# Designing a minibinder against a DUF7716 domain

The target is a DUF7716 domain-containing protein from Variovorax paradoxus. Its binding site spans helices, strands and loops, and mixes acidic side chains with aromatic and aliphatic ones. The binder, an 88-residue miniprotein, faced this site with its second and third helices.

Target sequence: MANEILRMQKISLKEAIEEIENFKGWLYLSPPPWSVESEGFFYSTDVDLLPVDEKKIRDEFEAQGWKSTVSKEDIEDIIENTKNQIEDPSIDQLFEAFNFFYENDAYIEW

Starting binder: SQKEYEDYFLEKAKATLLEMLEAKGPENAGREDRIVIFETVLYIYYKEMKKIMSEELAEKVLKAVRMGLYVYLKQVMDAYEAAVAAAQ

Structure prediction before any mutation:
């Protein structure tokens, strides 16, 4: 796990949101407080795992100091929800929507 | 139709989600427990979708079901929190 983290492509949260189509799996970020510049990575296995087994992976990354956040699918849905309410939302608006979703398990109302 | 599949699977997913949350006990379900429950429901019904529709259509239906299921989860948790507050 630690060796695999060292080999992972590190990206900013801004890059994660703006280029979400290029990523898969779960997003992990450096510890909060977060900003659009927060460092993180996506991780996905090559095999289809049950959600309970995926949780074990998230626990392992958290033990290494990387905060598990949301899936790629969640981020896509957050972006879509925001675009349904705001024409051409800014990165700051998408970041606010990301934080709201993380804290509330719900989509922000604009 | 896609809409008919979305409606059917969302109702099935809601029922299963509620059953699993009640079995866990909403007061005992932290964020990670709710994630596991939520994703398990989607995992189950995505497999069922792929038995009766193309993978392309199943992905579209799953997306709609996922978004609707988050709306429902919020409603369930809000109702639980309101009930706890009223009992105090």
């Amino acid at each position: 796990m630690a060796n695999e983290i060292l080999r992972m492509q590190k990206i900013s949260l801004k890059e994660a949101i703006e280029e979400i189509e290029n990523f898969k799996g779960w997003l992990y970020l450096s510890p909060p407080p977060w900003s659009v510049e927060s460092e993180g990575f996506f991780y996905s296995t090559d095999v289809d795992l049950l959600p309970v087994d995926e949780k074990k992976i998230r626990d392992e990354f958290e033990a290494q100091g990387w905060k598990s956040t949301v899936s790629k699918e969640d981020i896509e849905d957050i972006i879509e929800n925001t675009k349904n309410q705001i024409e051409d939302p800014s990165i700051d608006q998408l970041f606010e929507a990301f934080n709201f979703f993380y804290e509330n398990d719900a989509y922000i109302e604009w | 139709s896609q809409k008919e599949y979305e409606d059917y699977f969302l109702e099935k997913a809601k029922a299963t989600l509620l059953e699993m949350l009640e079995a866990k006990g909403p007061e005992n379900a932290g964020r990670e427990d709710r994630i596991v429950i939520f994703e398990t429901v989607l995992y189950i019904y995505y497999k069922e979708m792929k038995k009766i529709m193309s993978e392309e259509l199943a992905e579209k239906v799953l997306k709609a079901v996922r978004m609707g299921l988050y709306v429902y989860l919020k409603q369930v948790m809000d109702a639980y929190e309101a009930a706890v507050a009223a009992a105090q």

All structures and all gains or losses in binding were computed, and none was checked by experiment. In each round a script altered the best design so far, and the variant was compared with that design. Every change refers to a binder residue.

## A binder loop and helix 3

Round 1 tried P26L, which was predicted to be very damaging. The binder's P26 sat in a loop with no lasting contact with the target, yet the leucine variant could not be placed reliably on the site. Proline restricts the backbone and may have helped shape the loop, but the contacts offered no explanation. The change was dropped.

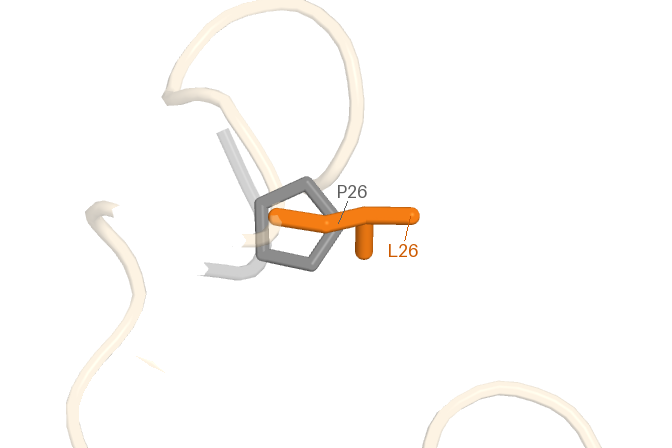
P26L overlaid on the earlier pose, with the old side chain gray and the new one orange; target residues, blue in these close-ups, are too distant to appear here. These views use one predicted model apiece and draw its polar contacts as dashes; the text counts only contacts that most of the models share.

With M67H in round 2, the modelled interaction became much weaker. M67, on helix 3, had rested against the target's D77, and the histidine variant found no dependable binding position. A flexible methionine can mold itself to a surface, which a stiffer, polar ring may have failed to do. Methionine stayed.

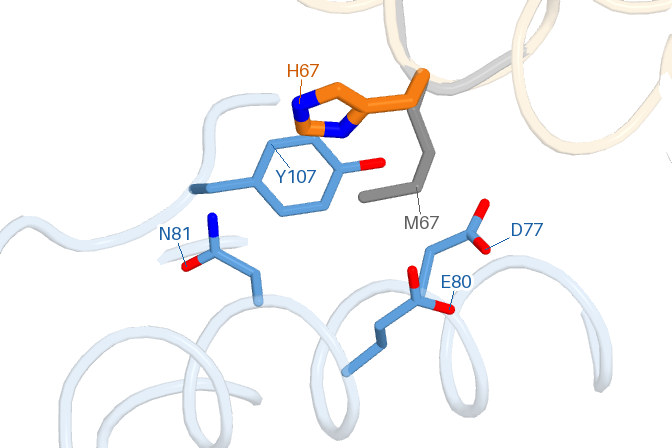
M67H overlaid on the earlier pose, near target D77, E80, N81 and Y107.

Round 3 introduced R66Y, and predicted binding was sharply reduced. R66, also on helix 3, had lain against the target's E73 and formed a salt bridge with its D74. Tyrosine has no positive charge to offer these acids, a likely reason why no convincing complex emerged. Arginine was kept.

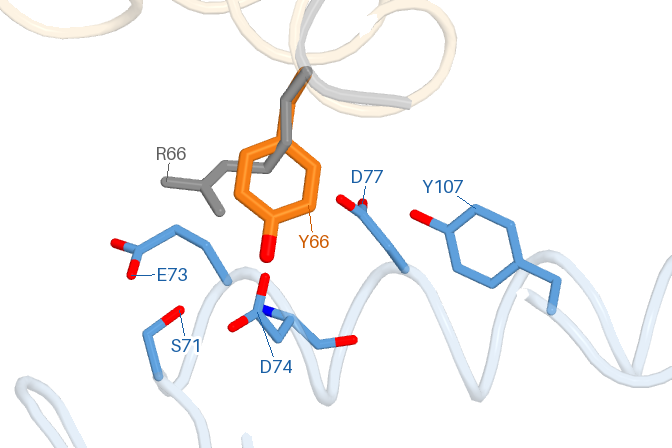
R66Y overlaid on the earlier pose, near target E73, D74 and D77.

E81A, in round 4, was predicted to be advantageous. Neither residue at this helix 3 position made steady contact with the target, so any benefit was presumably indirect. Alanine favors helices, and removing a negative charge may suit an acidic partner. This variant became the best design so far.

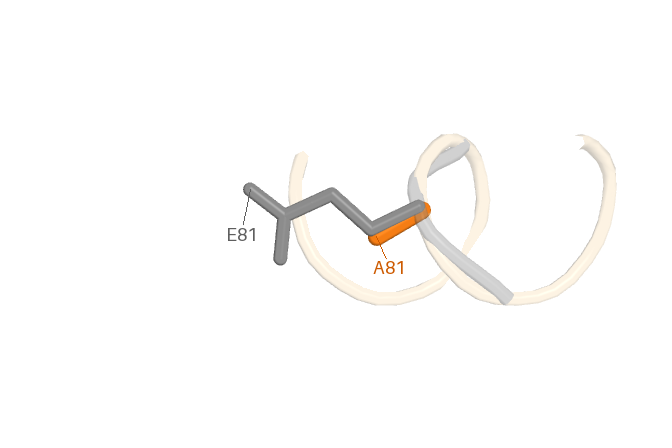
E81A, with no target residue near enough to be drawn.

## Helix 2 and the surface it covered

In round 5, Y43M made the modelled interaction weaker. Y43 had leaned on the target's L50 and P51. Methionine reached both as well, and the binder's V36 gained contact with P51, so the list of partners did not explain the loss. A flat aromatic ring may simply cover a proline better than a thin chain does. Tyrosine remained.

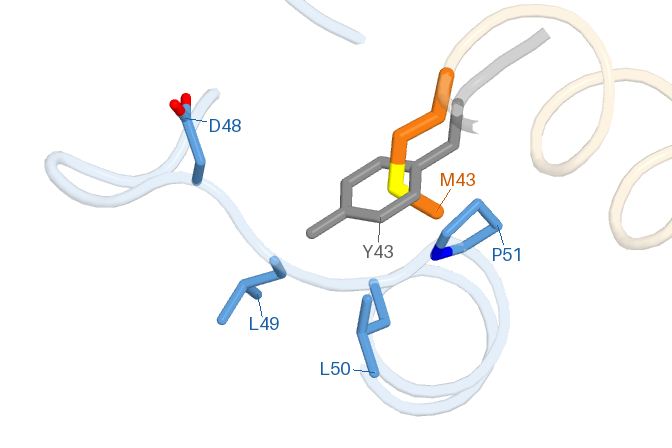
Y43M beside target D48, L49, L50 and P51.

Round 6 tested R34Q, and predicted binding fell steeply. R34 had formed a salt bridge with D105 in a target loop, and the variant had no trustworthy placement. Glutamine can donate hydrogen bonds but is shorter and neutral, which suggests that charge or reach mattered here. The change was discarded.

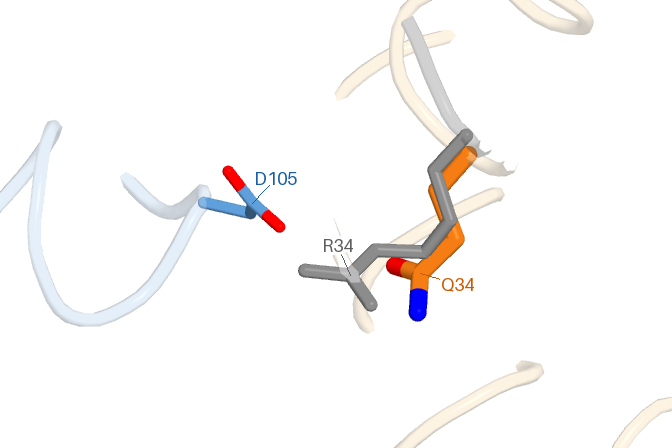
R34Q overlaid on the earlier pose, opposite target D105.

I35L followed in round 7 and was predicted to be highly damaging. I35 had sat against W26, on a target strand, whereas the leucine variant's position on the target was uncertain. The two side chains are equally large and both hydrophobic, but isoleucine branches closer to the backbone, so shape was the probable issue. Isoleucine was retained.

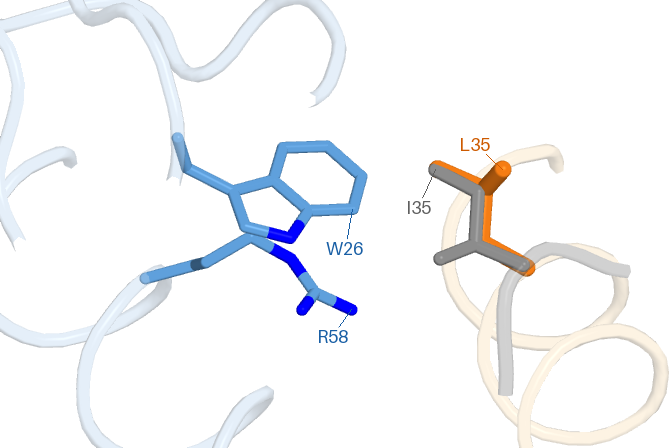
I35L beside target W26 and R58.

Round 8 brought Y43E, and the modelled interaction was far weaker. The tyrosine's contacts with target L50 and P51 gave way to a complex that could not be modelled reliably. Glutamate would put a negative charge against nonpolar groups, close to the target's D48. Together with Y43M, this suggested that the patch preferred an aromatic ring to a nonpolar chain, and either to an acid. Y43 stayed.

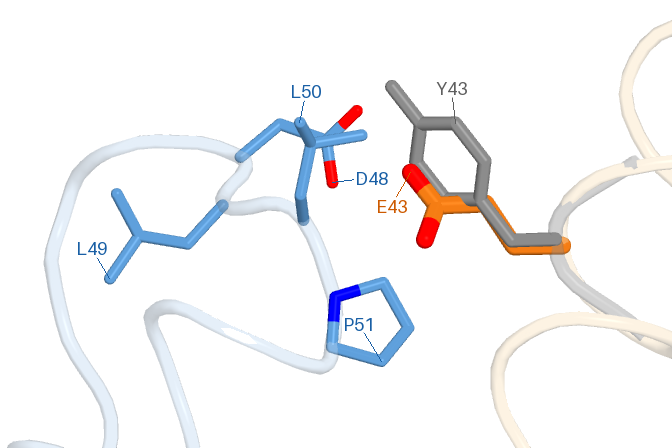
Y43E overlaid on the earlier pose, near target D48, L50 and P51.

After T40G in round 9, predicted binding was greatly reduced. T40 had only grazed the target's P51, yet the variant had no well-defined binding position. Glycine tends to destabilize helices, so a loosened helix 2 seemed a likelier cause than the loss of that faint contact. Threonine was kept.

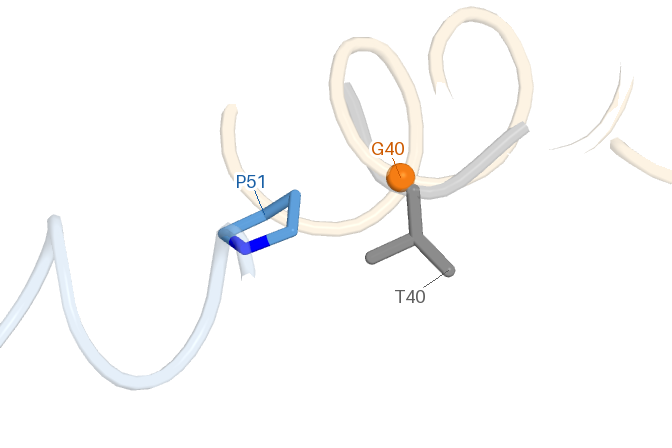
T40G overlaid on the earlier pose, near target P51.

## The two helices around target D74

Round 10 combined R34Q+I35V+Y70M, a set predicted to be severely damaging, and it was not adopted. R34 had paired with target D105, and I35 had touched target W26. The binder's Y70, on helix 3, had hydrogen-bonded to target D74 while lying against that residue, F101 and Y107. No credible complex was obtained. R34Q had done the same on its own, so the round revealed little about the other two changes.

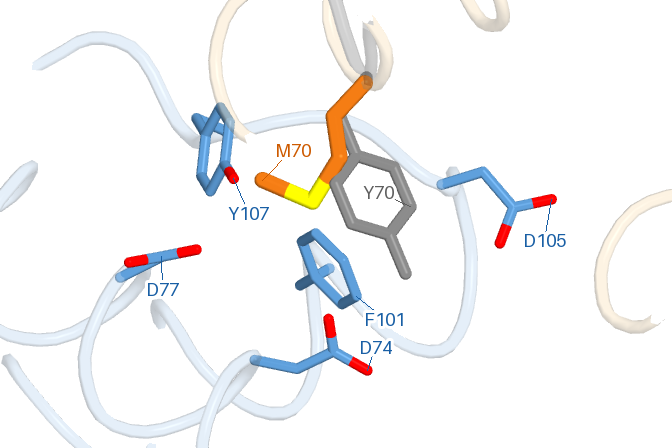
Y70M overlaid on the earlier pose, among target D74, D77, F101, D105 and Y107.

Round 11 made the change E39Q, and predicted binding improved. E39, on helix 2, had touched the target's P51 but also sat near the like charge of its D74. Glutamine, similar in size but neutral, kept the P51 contact and plausibly helped by removing the repulsion. Elsewhere, the binder's Y43 gained a hydrogen bond to the backbone of target D48, while its E32 lost contact with target K55. The new best design so far carried E81A+E39Q.

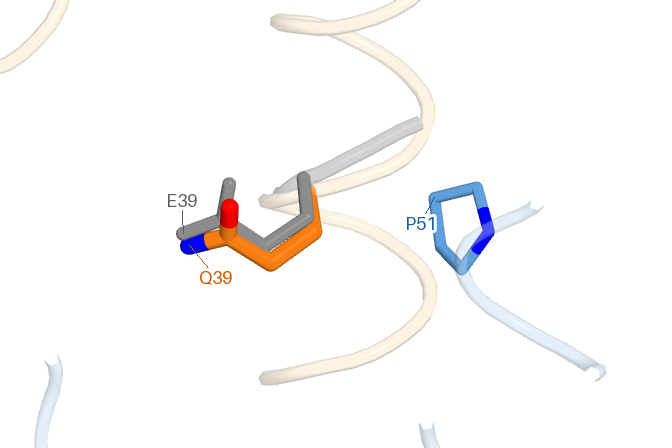
E39Q against target P51.

## Charged and aromatic neighbors across the site

With E32Q+K47I+K63Y in round 12, the modelled interaction weakened greatly. All three original residues had formed salt bridges to the target: E32 with R58, K47 with D48, and K63 with D77 and E80. Neutralizing E32 would have relieved its repulsion from target D59 and E62, but the set also removed all those charge pairs, and no reliable arrangement remained. No single change could be blamed, and none was kept.

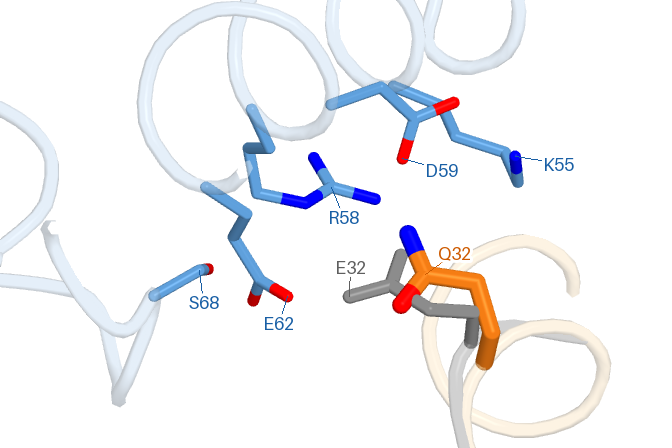
E32Q overlaid on the earlier pose, near target K55, R58, D59, E62 and S68.

R31I+E32N+Y70L, in round 13, was predicted to be strongly damaging. R31, on helix 2, had hydrogen-bonded to the backbone of target T69 and rested on T69 and Y102. Isoleucine cannot make that side-chain bond, asparagine lacks E32's charge for target R58, and leucine lacks Y70's hydroxyl for target D74. Any of these losses might explain why the variant could not be positioned with certainty. The set was rejected.

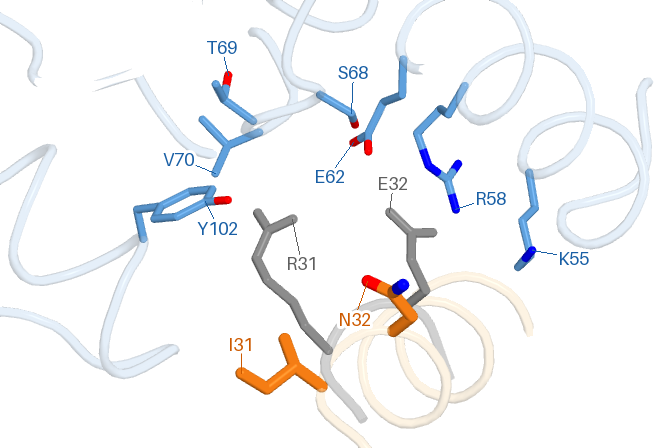
E32N and R31I overlaid on the earlier pose, near target K55, R58, E62, T69 and Y102.

Round 14 joined P26L+G68S+Y70R, and the modelled interaction became much stronger. Binder positions 26 and 68 made no steady target contact before or after. At position 70, arginine replaced tyrosine's hydrogen bond to target D74 with a salt bridge, kept the contacts with F101 and Y107, and added one with D105. Binder E32, M67 and V71 gained contacts with target K55, E80 and Y107, respectively, while binder Y43 lost its hydrogen bond to the D48 backbone.

Arginine suits a mixed acidic and aromatic surface, because its flat, charged tip can pair with a carboxylate and lie against rings. That made Y70R the most plausible contributor, although it was never tested alone, and G68S may also have steadied helix 3. P26L had been predicted to be very damaging by itself in round 1, so its effect may have depended on the rest of the sequence. All three changes were carried forward.

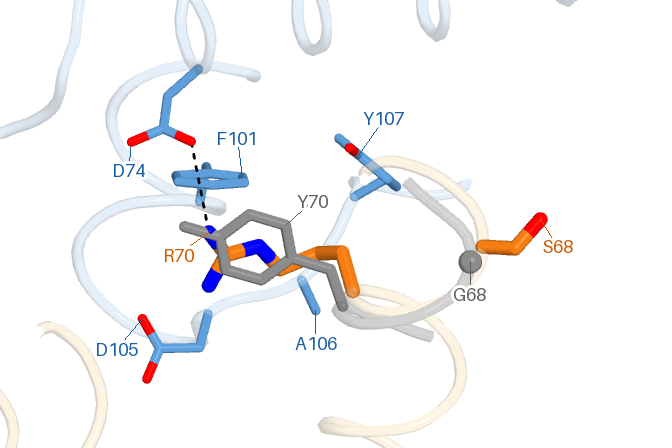
Y70R and G68S, with target D74, F101, D105, A106 and Y107.

## The start of helix 2

I35V, tested alone in round 15, was predicted to be tolerated, with binding essentially unchanged. Valine preserved the contact with target W26. The binder's R31 gained a hydrogen bond to the backbone of target Y102, and its Y43 and K47 engaged target D48, without a net benefit. Valine branches next to the backbone as isoleucine does, so the contrast with I35L suggested that branching mattered more than size, although the two were tested in different backgrounds. The best design so far kept I35.

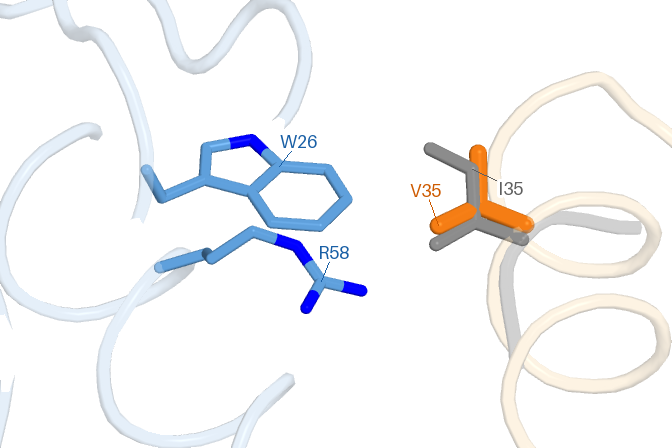
I35V beside target W26 and R58.

Round 16 tried R31W, and predicted binding was heavily reduced. Tryptophan still lay against target Y102 but lost arginine's hydrogen bond to the T69 backbone. The binder's E32 also lost a hydrogen bond to target S68, and its K63 a salt bridge to target D77, although Y43 regained its bond to the D48 backbone. The position seemed to need a long hydrogen-bond donor, which was also consistent with the set containing R31I. Arginine stayed.

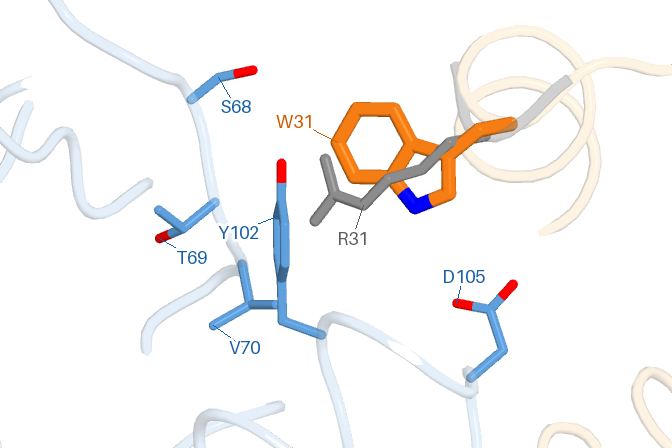
R31W among target S68, T69, V70, Y102 and D105.

## The whole interface

The best design overall came from round 14 and carried P26L+E39Q+G68S+Y70R+E81A. Its predicted binding was greatly improved over the start, and its interface was modelled with confidence.

Final binder: SQKEYEDYFLEKAKATLLEMLEAKGLENAGREDRIVIFQTVLYIYYKEMKKIMSEELAEKVLKAVRMSLRVYLKQVMDAYAAAVAAAQ

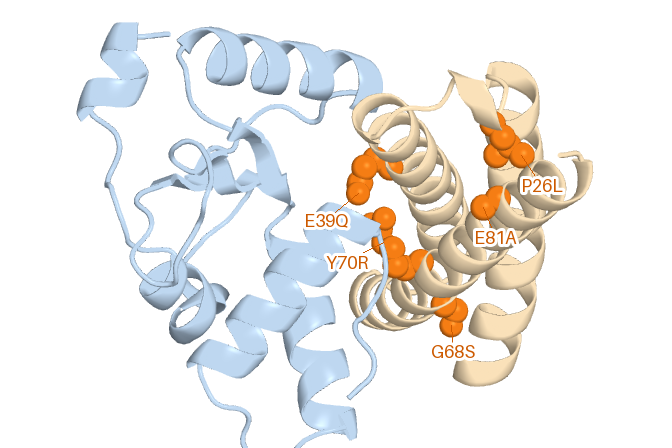
The final complex, with the target pale blue, the binder pale orange and the side chains that differ from the start as orange spheres.

The predictions favored a binder that met this target's acids with positive side chains: R34 opposite D105, R66 opposite E73 and D77, and R70 between D74 and the rings of F101 and Y107. Binder K63 and E32 added salt bridges, though neither they nor R70 were tested singly. Binder position 31 favored arginine, which reached the target's T69 backbone.

For packing, the predictions favored isoleucine or valine at binder position 35 against target W26, tyrosine at 43 over target L50 and P51, and methionine at 67 along target D77, E80 and N81. They argued against acids at binder positions 39 and 43, glycine at 40, leucine at 35 and histidine at 67, and against trading away the arginines at 31, 34 and 66.